Our target was a DUF493 domain-containing protein from Campylobacterota: MGCNNRSAVVQMEEEYMTLIIEYKDKEDRAVICDEIGKVEEEFGVHPEVMHKRNPNGGGSFTIEFADEIYVHSRIPGEFIEKVLNDLEIEQCDER

Our starting binder was this antibody Fv: VH: EVQLVESGGGLIQPGGSLRLSCAASGLIVSRHNMSWVRQAPGKGLEWVSVILPSGQTYYADSVKGRFTISRDNSKNTLYLQMNSLRAEDTAVYYCARSDRGYDSWGQGTLVTVSS VL: DIQMTQSPSSLSASVGDRVTITCQASQDVYESLNWYQQKPGKAPKLLIYDASKLYTGVPSRFSGSGSGTDFTFTISSLQPEDIATYYCQQSDNVAWTFGQGTRLEIK

Backbone model:
Amino acid sequence: MGCNNRSAVVQMEEEYMTLIIEYKDKEDRAVICDEIGKVEEEFGVHPEVMHKRNPNGGGSFTIEFADEIYVHSRIPGEFIEKVLNDLEIEQCDER
Amino acid sequence: EVQLVESGGGLIQPGGSLRLSCAASGLIVSRHNMSWVRQAPGKGLEWVSVILPSGQTYYADSVKGRFTISRDNSKNTLYLQMNSLRAEDTAVYYCARSDRGYDSWGQGTLVTVSS
Amino acid sequence: DIQMTQSPSSLSASVGDRVTITCQASQDVYESLNWYQQKPGKAPKLLIYDASKLYTGVPSRFSGSGSGTDFTFTISSLQPEDIATYYCQQSDNVAWTFGQGTRLEIK
Repeated sequence: MGCNNRSAVVQMEEEYMTLIIEYKDKEDRAVICDEIGKVEEEFGVHPEVMHKRNPNGGGSFTIEFADEIYVHSRIPGEFIEKVLNDLEIEQCDER
Repeated sequence: EVQLVESGGGLIQPGGSLRLSCAASGLIVSRHNMSWVRQAPGKGLEWVSVILPSGQTYYADSVKGRFTISRDNSKNTLYLQMNSLRAEDTAVYYCARSDRGYDSWGQGTLVTVSS
Repeated sequence: DIQMTQSPSSLSASVGDRVTITCQASQDVYESLNWYQQKPGKAPKLLIYDASKLYTGVPSRFSGSGSGTDFTFTISSLQPEDIATYYCQQSDNVAWTFGQGTRLEIK
């Protein structure tokens, strides 16, 4: 479930915050996409989103809060926390 | 009032290089997924490349290794460096903001690659 | 890459007609499907995003439906200014791919 099937990296920069969610199983794509959409609607936000499939059925979502309205906002952090918690993902930064 | 204005197209021989520019106003290039999309004469649309706010880039297989997307944030301008051009690269090149689909487009600039 | 196939390739209809264009994806793209209008010499214009959502400022005679691999674009009452080529495009996978287009003409 967590790090084995889904993993995430959070990148924080001065002008943007990025969440990257990686998944291994094709079935997880819909689950993750639906969660992103749900939290977008709940928070009333539309971050920049990019999805890429890997050849072996997995893939990644890149979600970026880059608009100026986010620079001093708690919304990106709260969004990311909600998504990771609902998907039962812990950051996998043991590398 | 988003405006995207491409420039730098022209006639070039195979193997040559061109750099396309897309000057933006009404949006900040570094804050959006920005793409190049091309359309060969009389043909359909083909995605070429995208750059994300983080600077992460993706390329179509047909241009990977030959084309480089970049931007200059101080000039609010998107670039496409095209090297080792081939006849099949002949197209009108558009820059576009990708959000909920391509919701903002430039007018396009024509690149013709012929021997 | 996910291939997008539109039907028909071209279409003639009268003003006031209901026009339907279909788009089929080679793989499941869920609801990540957009529709564009392109008039000669102009850049494409986004009409529909996420299969069925009307983009801001687009007339309500345009609509979309479908999910998965089969999608439909409809003009409920064709107007003279709707002469254009229409494209579908999947936005599920970053190698975003377009259908080959459907040229719409007025009889």

The site centred on the target's strands, mainly Glu48 through Arg53, along with Tyr16, Glu64 and Ala66. Helices supplied Arg29, Ala30, Glu68 and Ile69, and a loop supplied His46. I'll mark antibody residues VH or VL, numbered sequentially along each chain, so any unmarked residue is the target's.

Each mutant was built on, and compared with, the best design so far, which I'll call the template. All the structures, and the outcomes judged from their interfaces, were computed rather than measured.

The VL Asp92 to Asn mutant showed greatly reduced predicted binding. The aspartate had formed salt bridges with Arg29 and Arg53, plus a backbone hydrogen bond to His51. The mutant could not be placed reliably, but asparagine is nearly the same shape, so the missing charge was the likely cause.

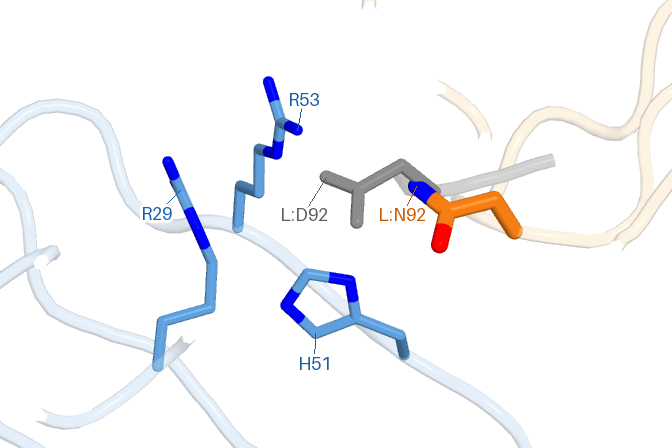
VL Asp92 to Asn is shown by Arg29, His51 and Arg53, with the old side chain gray, the new one orange and target residues blue. These views use one predicted model apiece and draw its polar contacts as dashes; the discussion ignores those that don't recur across predictions.

With VH Pro53 to Tyr in place, modelled binding fell sharply. Proline had rested against Glu48, Glu64 and Ala66. Tyrosine reached Thr18, Thr62 and Glu64 and hydrogen-bonded to Gln11, but VH Ser54 lost its contact with Tyr16 and its backbone bond to Glu64. The big ring may have unseated its neighbour in CDR-H2.

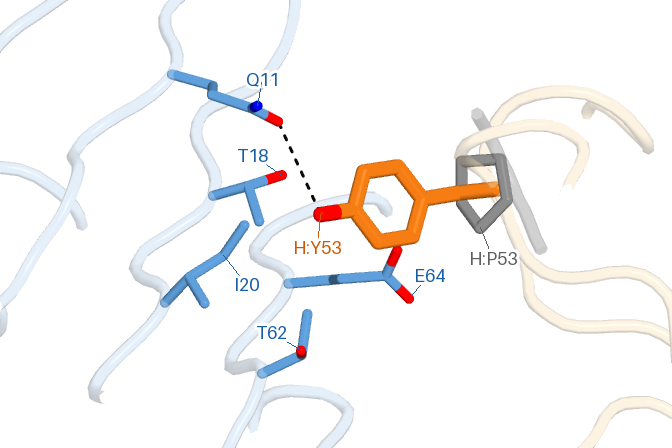
VH Pro53 to Tyr appears by Gln11, Thr18 and Glu64, with the old binder laid onto the new pose.

Predicted affinity for VH Leu52 to Gln, VH Ser54 to Asn and VL Tyr30 to Trp was badly compromised. The leucine had touched Met50, Thr62 and Glu64, the serine had hydrogen-bonded to Glu64, and the tyrosine had covered Arg29 and Ala30. No trustworthy structure emerged, and I couldn't divide the blame.

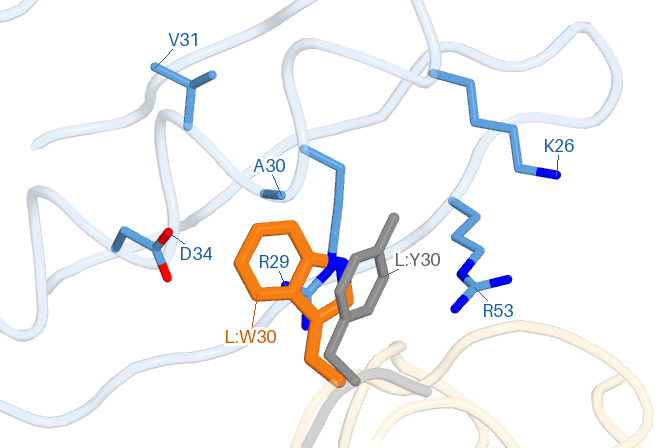
VL Tyr30 to Trp sits near Arg29 and Ala30, with the mutant laid onto the earlier pose.

The VL Asp92 to Thr mutant was predicted to hold the target far less tightly than the template did. Its position on the target was uncertain. Like asparagine, threonine can hydrogen-bond but has no charge, which again suggested that the arginines favored an acid.

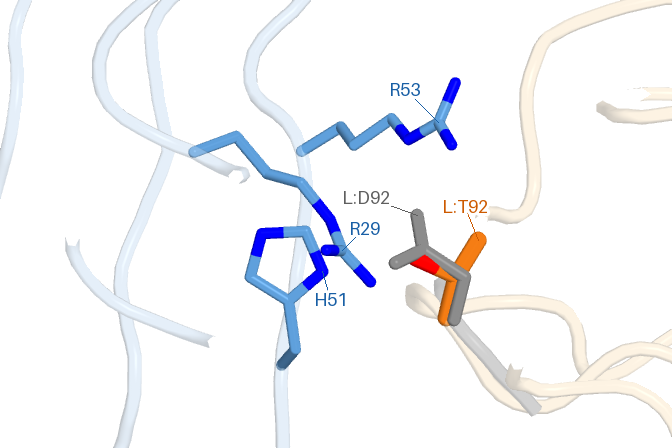
VL Asp92 to Thr is overlaid on the earlier pose, beside Arg29, His51 and Arg53.

The mutant pairing VH Arg31 to Ser with VH Asn33 to Phe showed improved predicted binding and became the template. In CDR-H1, serine gave up a salt bridge with Glu68 and hydrogen-bonded to the Ala66 backbone. Phenylalanine exchanged hydrogen bonds to Glu48 and Val49 for packing across those residues, Met50 and Glu64. Covering that surface may have helped, although neither mutation was tested alone.

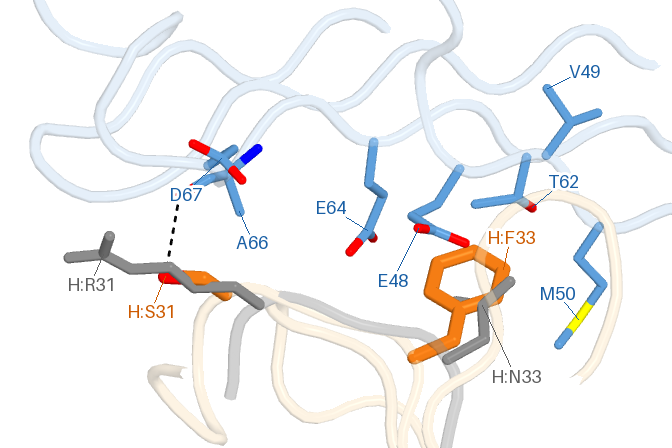
VH Arg31 to Ser and VH Asn33 to Phe are drawn with Glu48, Val49, Met50, Glu64 and Ala66.

With VL Val29 to Ile in place, computed binding stayed about level, and the template kept valine. Valine had only grazed Arg29 and Arg53, and isoleucine only grazed Arg53, so the extra carbon apparently found little to do.

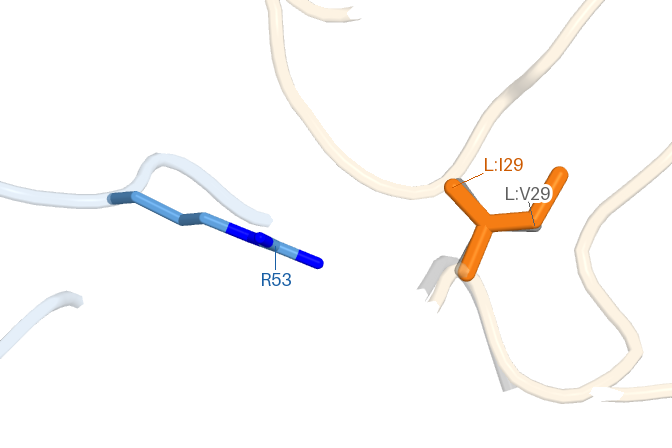
VL Val29 to Ile is shown beside Arg53.

Expected affinity for VH Ser54 to His, VL Tyr30 to Thr and VL Asp92 to Ile was severely compromised. These mutations removed the hydroxyl bonded to Glu64, the ring over Arg29 and Ala30, and the charge between the arginines. No dependable pose showed what replaced them, though the earlier mutants suggested that losing the charge could have been enough.

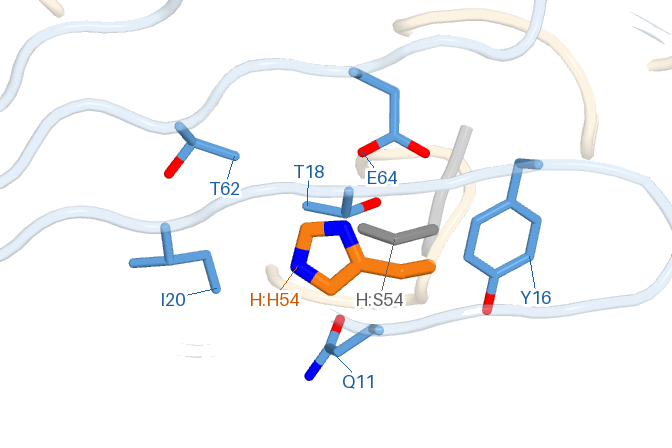
VH Ser54 to His appears with Tyr16, Thr18 and Glu64.

The VH Phe33 to Leu mutant formed a tighter predicted complex than the template, and replaced it. Leucine gave up the ring's contacts with Val49, Met50 and Glu64, but stayed against Glu48 and made a backbone hydrogen bond to it. VH Pro53 settled against Glu48 and Glu64, and VH Asp99 no longer sat close to the like-charged Glu48. Better seating of these neighbours could explain the gain.

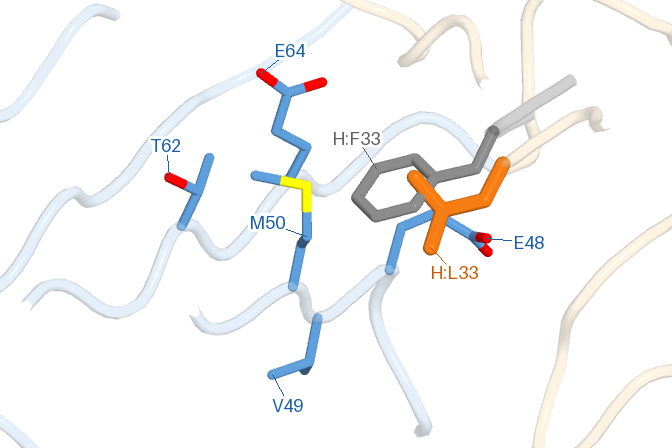
VH Phe33 to Leu is drawn among Glu48, Val49, Met50 and Glu64.

The mutant combining VH Ser31 to Thr, VH Tyr58 to Gly and VL Val94 to Leu showed reduced predicted binding. Threonine lost the bond to the Ala66 backbone, glycine abandoned the tyrosine's contacts with Met50 and Lys52, and VH His32 lost its hydrogen bond to Glu48. The leucine reached Lys52, apparently without making up the difference.

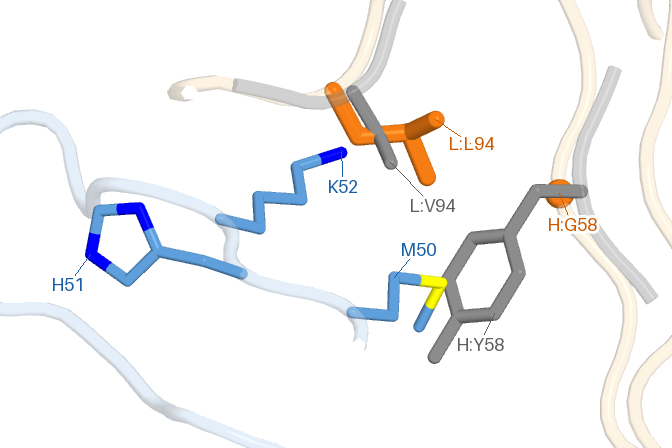
VL Val94 to Leu and VH Tyr58 to Gly are shown with Met50, His51 and Lys52.

With VH Ser54 to Val and VL Asp28 to Gln in place, modelled binding fell steeply. Both positions kept their backbone hydrogen bonds, to Glu64 and Arg53 respectively. Valine, however, lost serine's side-chain bond to Glu64 and its contact with Tyr16. That was the visible cost, but removing an acid near Arg53 may also have mattered.

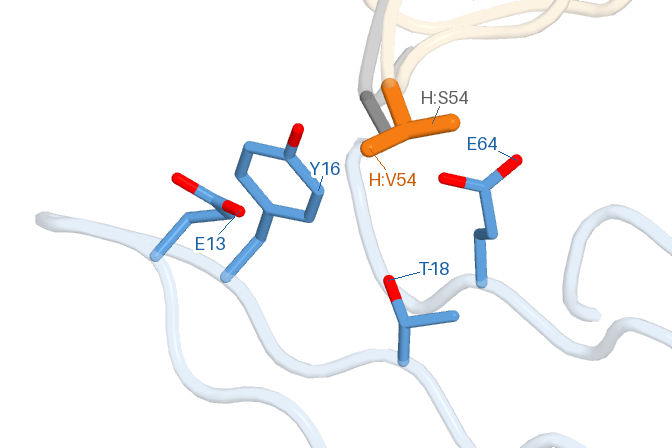
VH Ser54 to Val sits near Tyr16, Thr18 and Glu64.

Predicted affinity for VH Asp99 to Tyr, VL Val29 to Gln and VL Tyr30 to Gln was heavily compromised. The new tyrosine leaned on His46, which aspartate had only brushed, and VL Gln29 stayed peripheral. VL Gln30 bonded to the Ala30 backbone and touched Cys33, but left Arg29. Meanwhile VL Asp92 lost its salt bridge to Arg29, and VH Leu33 its packing against Glu48. Those losses probably outweighed the gains.

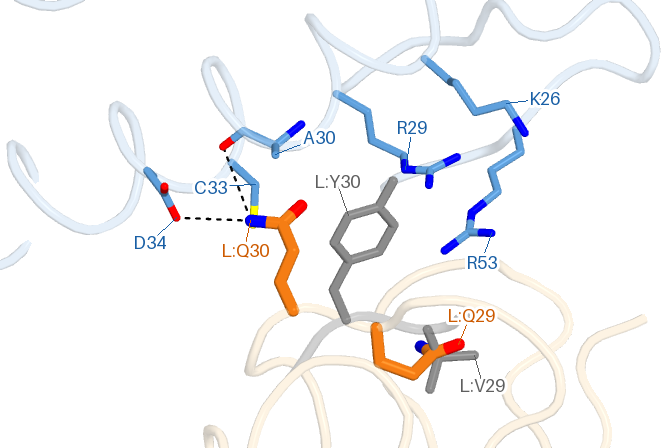
VL Tyr30 to Gln and VL Val29 to Gln appear with Arg29, Ala30, Cys33 and Arg53.

The mutant carrying VH Leu33 to Phe, VL Asp28 to Tyr and VL Asp92 to Ala formed a far looser predicted complex than the template. The antibody adopted another pose, with VH Phe33 against Lys26, Glu27 and Ala30 instead of Glu48. Neither mutated VL position held Arg53 any longer, which may have let the binder shift.

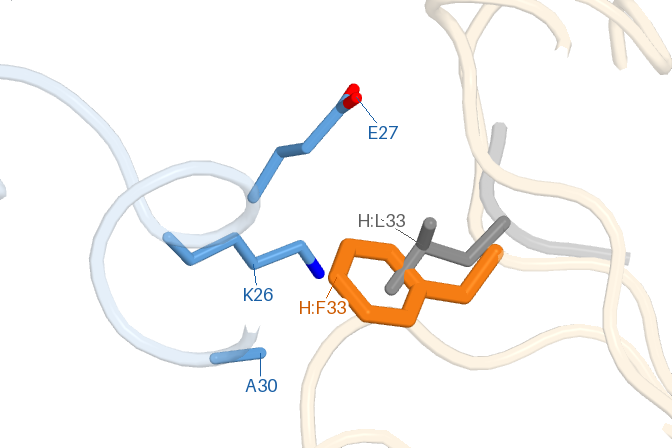
VH Leu33 to Phe is shown by Lys26, Glu27 and Ala30, with the old binder laid onto the new pose.

The VH Asp99 to Asn mutant showed essentially unchanged predicted binding and was not kept. Aspartate had skimmed His46, asparagine skimmed His46 and Glu48, and VL Val94 slipped off Met50. This CDR-H3 charge seemed dispensable, in contrast to that of VL Asp92.

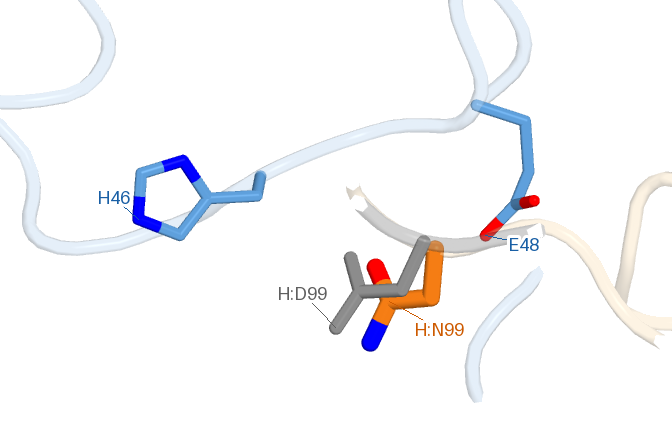
VH Asp99 to Asn is drawn beside His46 and Glu48.

With VH Ser98 to Glu, VL Asp92 to Gln and VL Trp96 to Glu in place, computed binding dropped a long way. The serine had hardly met Glu48, while the tryptophan had lain against Met50. In an altered pose, both glutamates formed salt bridges with Lys52. These apparently couldn't replace the lost arginine bridges and methionine packing.

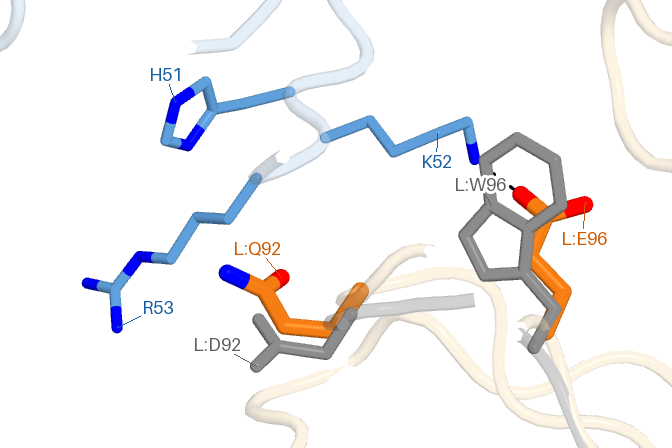
VL Asp92 to Gln and VL Trp96 to Glu appear by His51, Lys52 and Arg53, with the old binder laid onto the new pose.

Expected affinity for VH Tyr58 to Pro with VH Asp99 to Ser was roughly unaltered, so the template stood. Proline kept the contact with Met50 but not Lys52, and serine lost a marginal touch on His46. An aromatic ring thus seemed optional at VH position 58.

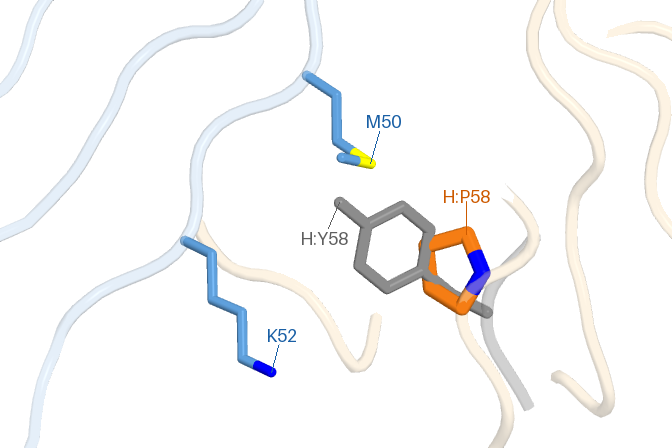
VH Tyr58 to Pro is shown with Met50 and Lys52.

The mutant with VH Ser31 to Arg and VL Asn93 to Asp was predicted to bind about as tightly as the template, which stayed. Arginine traded the bond to the Ala66 backbone for the Glu68 salt bridge. Aspartate, like asparagine, lay against Arg53 and bonded to its backbone. The added complementary charges brought no evident net benefit.

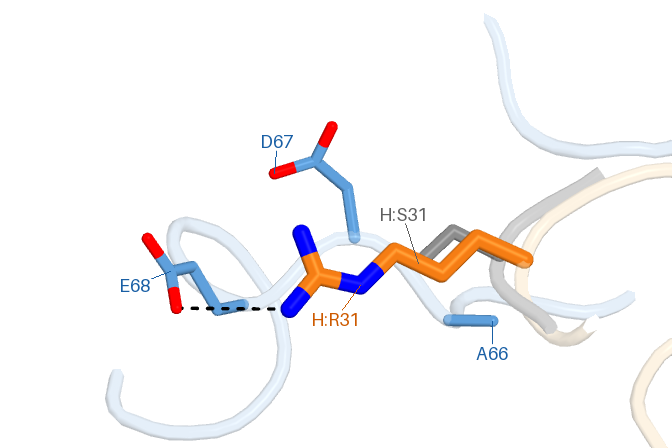
VH Ser31 to Arg sits beside Ala66, Asp67 and Glu68.

The mutant combining VH Leu33 to Phe, VH Pro53 to Ile and VL Val29 to Ile showed improved predicted binding and became the template. Phenylalanine regained Val49, Met50 and Glu64 while keeping the backbone bond to Glu48. VH Ile53 retained proline's contacts, reached Tyr16 and added a backbone hydrogen bond to Glu64, plausibly through the amide hydrogen that proline lacks. VL Ile29 remained marginal, VH Ser31 moved from Ala66 to Ile69, and VH Asp99 approached Glu48 again. The earlier VL Val29 to Ile mutant differed from this one only in having VH Pro53, which pointed to VH Ile53 as the source of the gain.

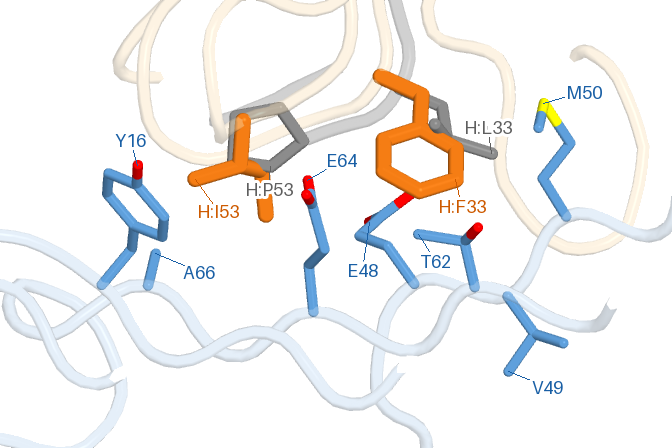
VH Pro53 to Ile and VH Leu33 to Phe are drawn with Tyr16, Glu48, Met50, Glu64 and Ala66.

That design was the best overall, with a confidently modelled interface and far better predicted binding than the start. It carried VH Arg31 to Ser, VH Asn33 to Phe, VH Pro53 to Ile and VL Val29 to Ile.

Its sequence was: VH: EVQLVESGGGLIQPGGSLRLSCAASGLIVSSHFMSWVRQAPGKGLEWVSVILISGQTYYADSVKGRFTISRDNSKNTLYLQMNSLRAEDTAVYYCARSDRGYDSWGQGTLVTVSS VL: DIQMTQSPSSLSASVGDRVTITCQASQDIYESLNWYQQKPGKAPKLLIYDASKLYTGVPSRFSGSGSGTDFTFTISSLQPEDIATYYCQQSDNVAWTFGQGTRLEIK

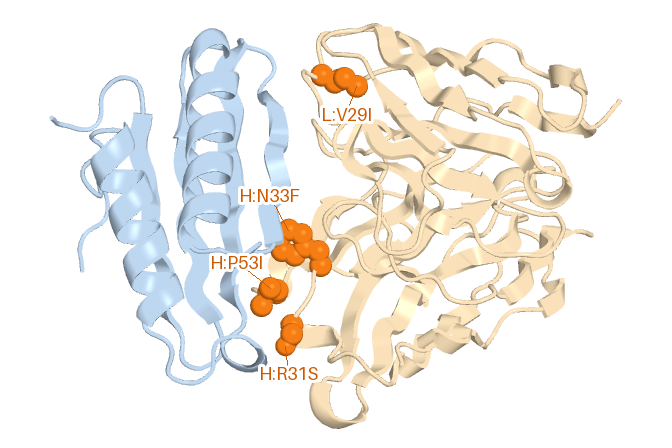
The whole final complex is shown with the target pale blue, the binder pale orange and the side chains that differ from the start as orange spheres.

So what did this target want? Most consistently, the predictions favored aspartate at VL position 92, between Arg29 and Arg53, and every mutant lacking it fared far worse. On the strands, they favored hydrophobic side chains: leucine or phenylalanine at VH position 33 over Glu48, and isoleucine at VH position 53, reaching Tyr16 with its backbone bonded to Glu64. The best designs also kept the small hydroxyl of VH Ser54 on Glu64, the ring of VL Tyr30 on the helix, and VH Leu52 and VL Trp96 against Met50, although these were only ever changed alongside other positions. VH positions 31, 58 and 99 and VL positions 29 and 93 tolerated some variation. The predictions argued against a bulky tyrosine at VH position 53, and against giving up the arginine bridges and Met50 packing for new salt bridges to Lys52.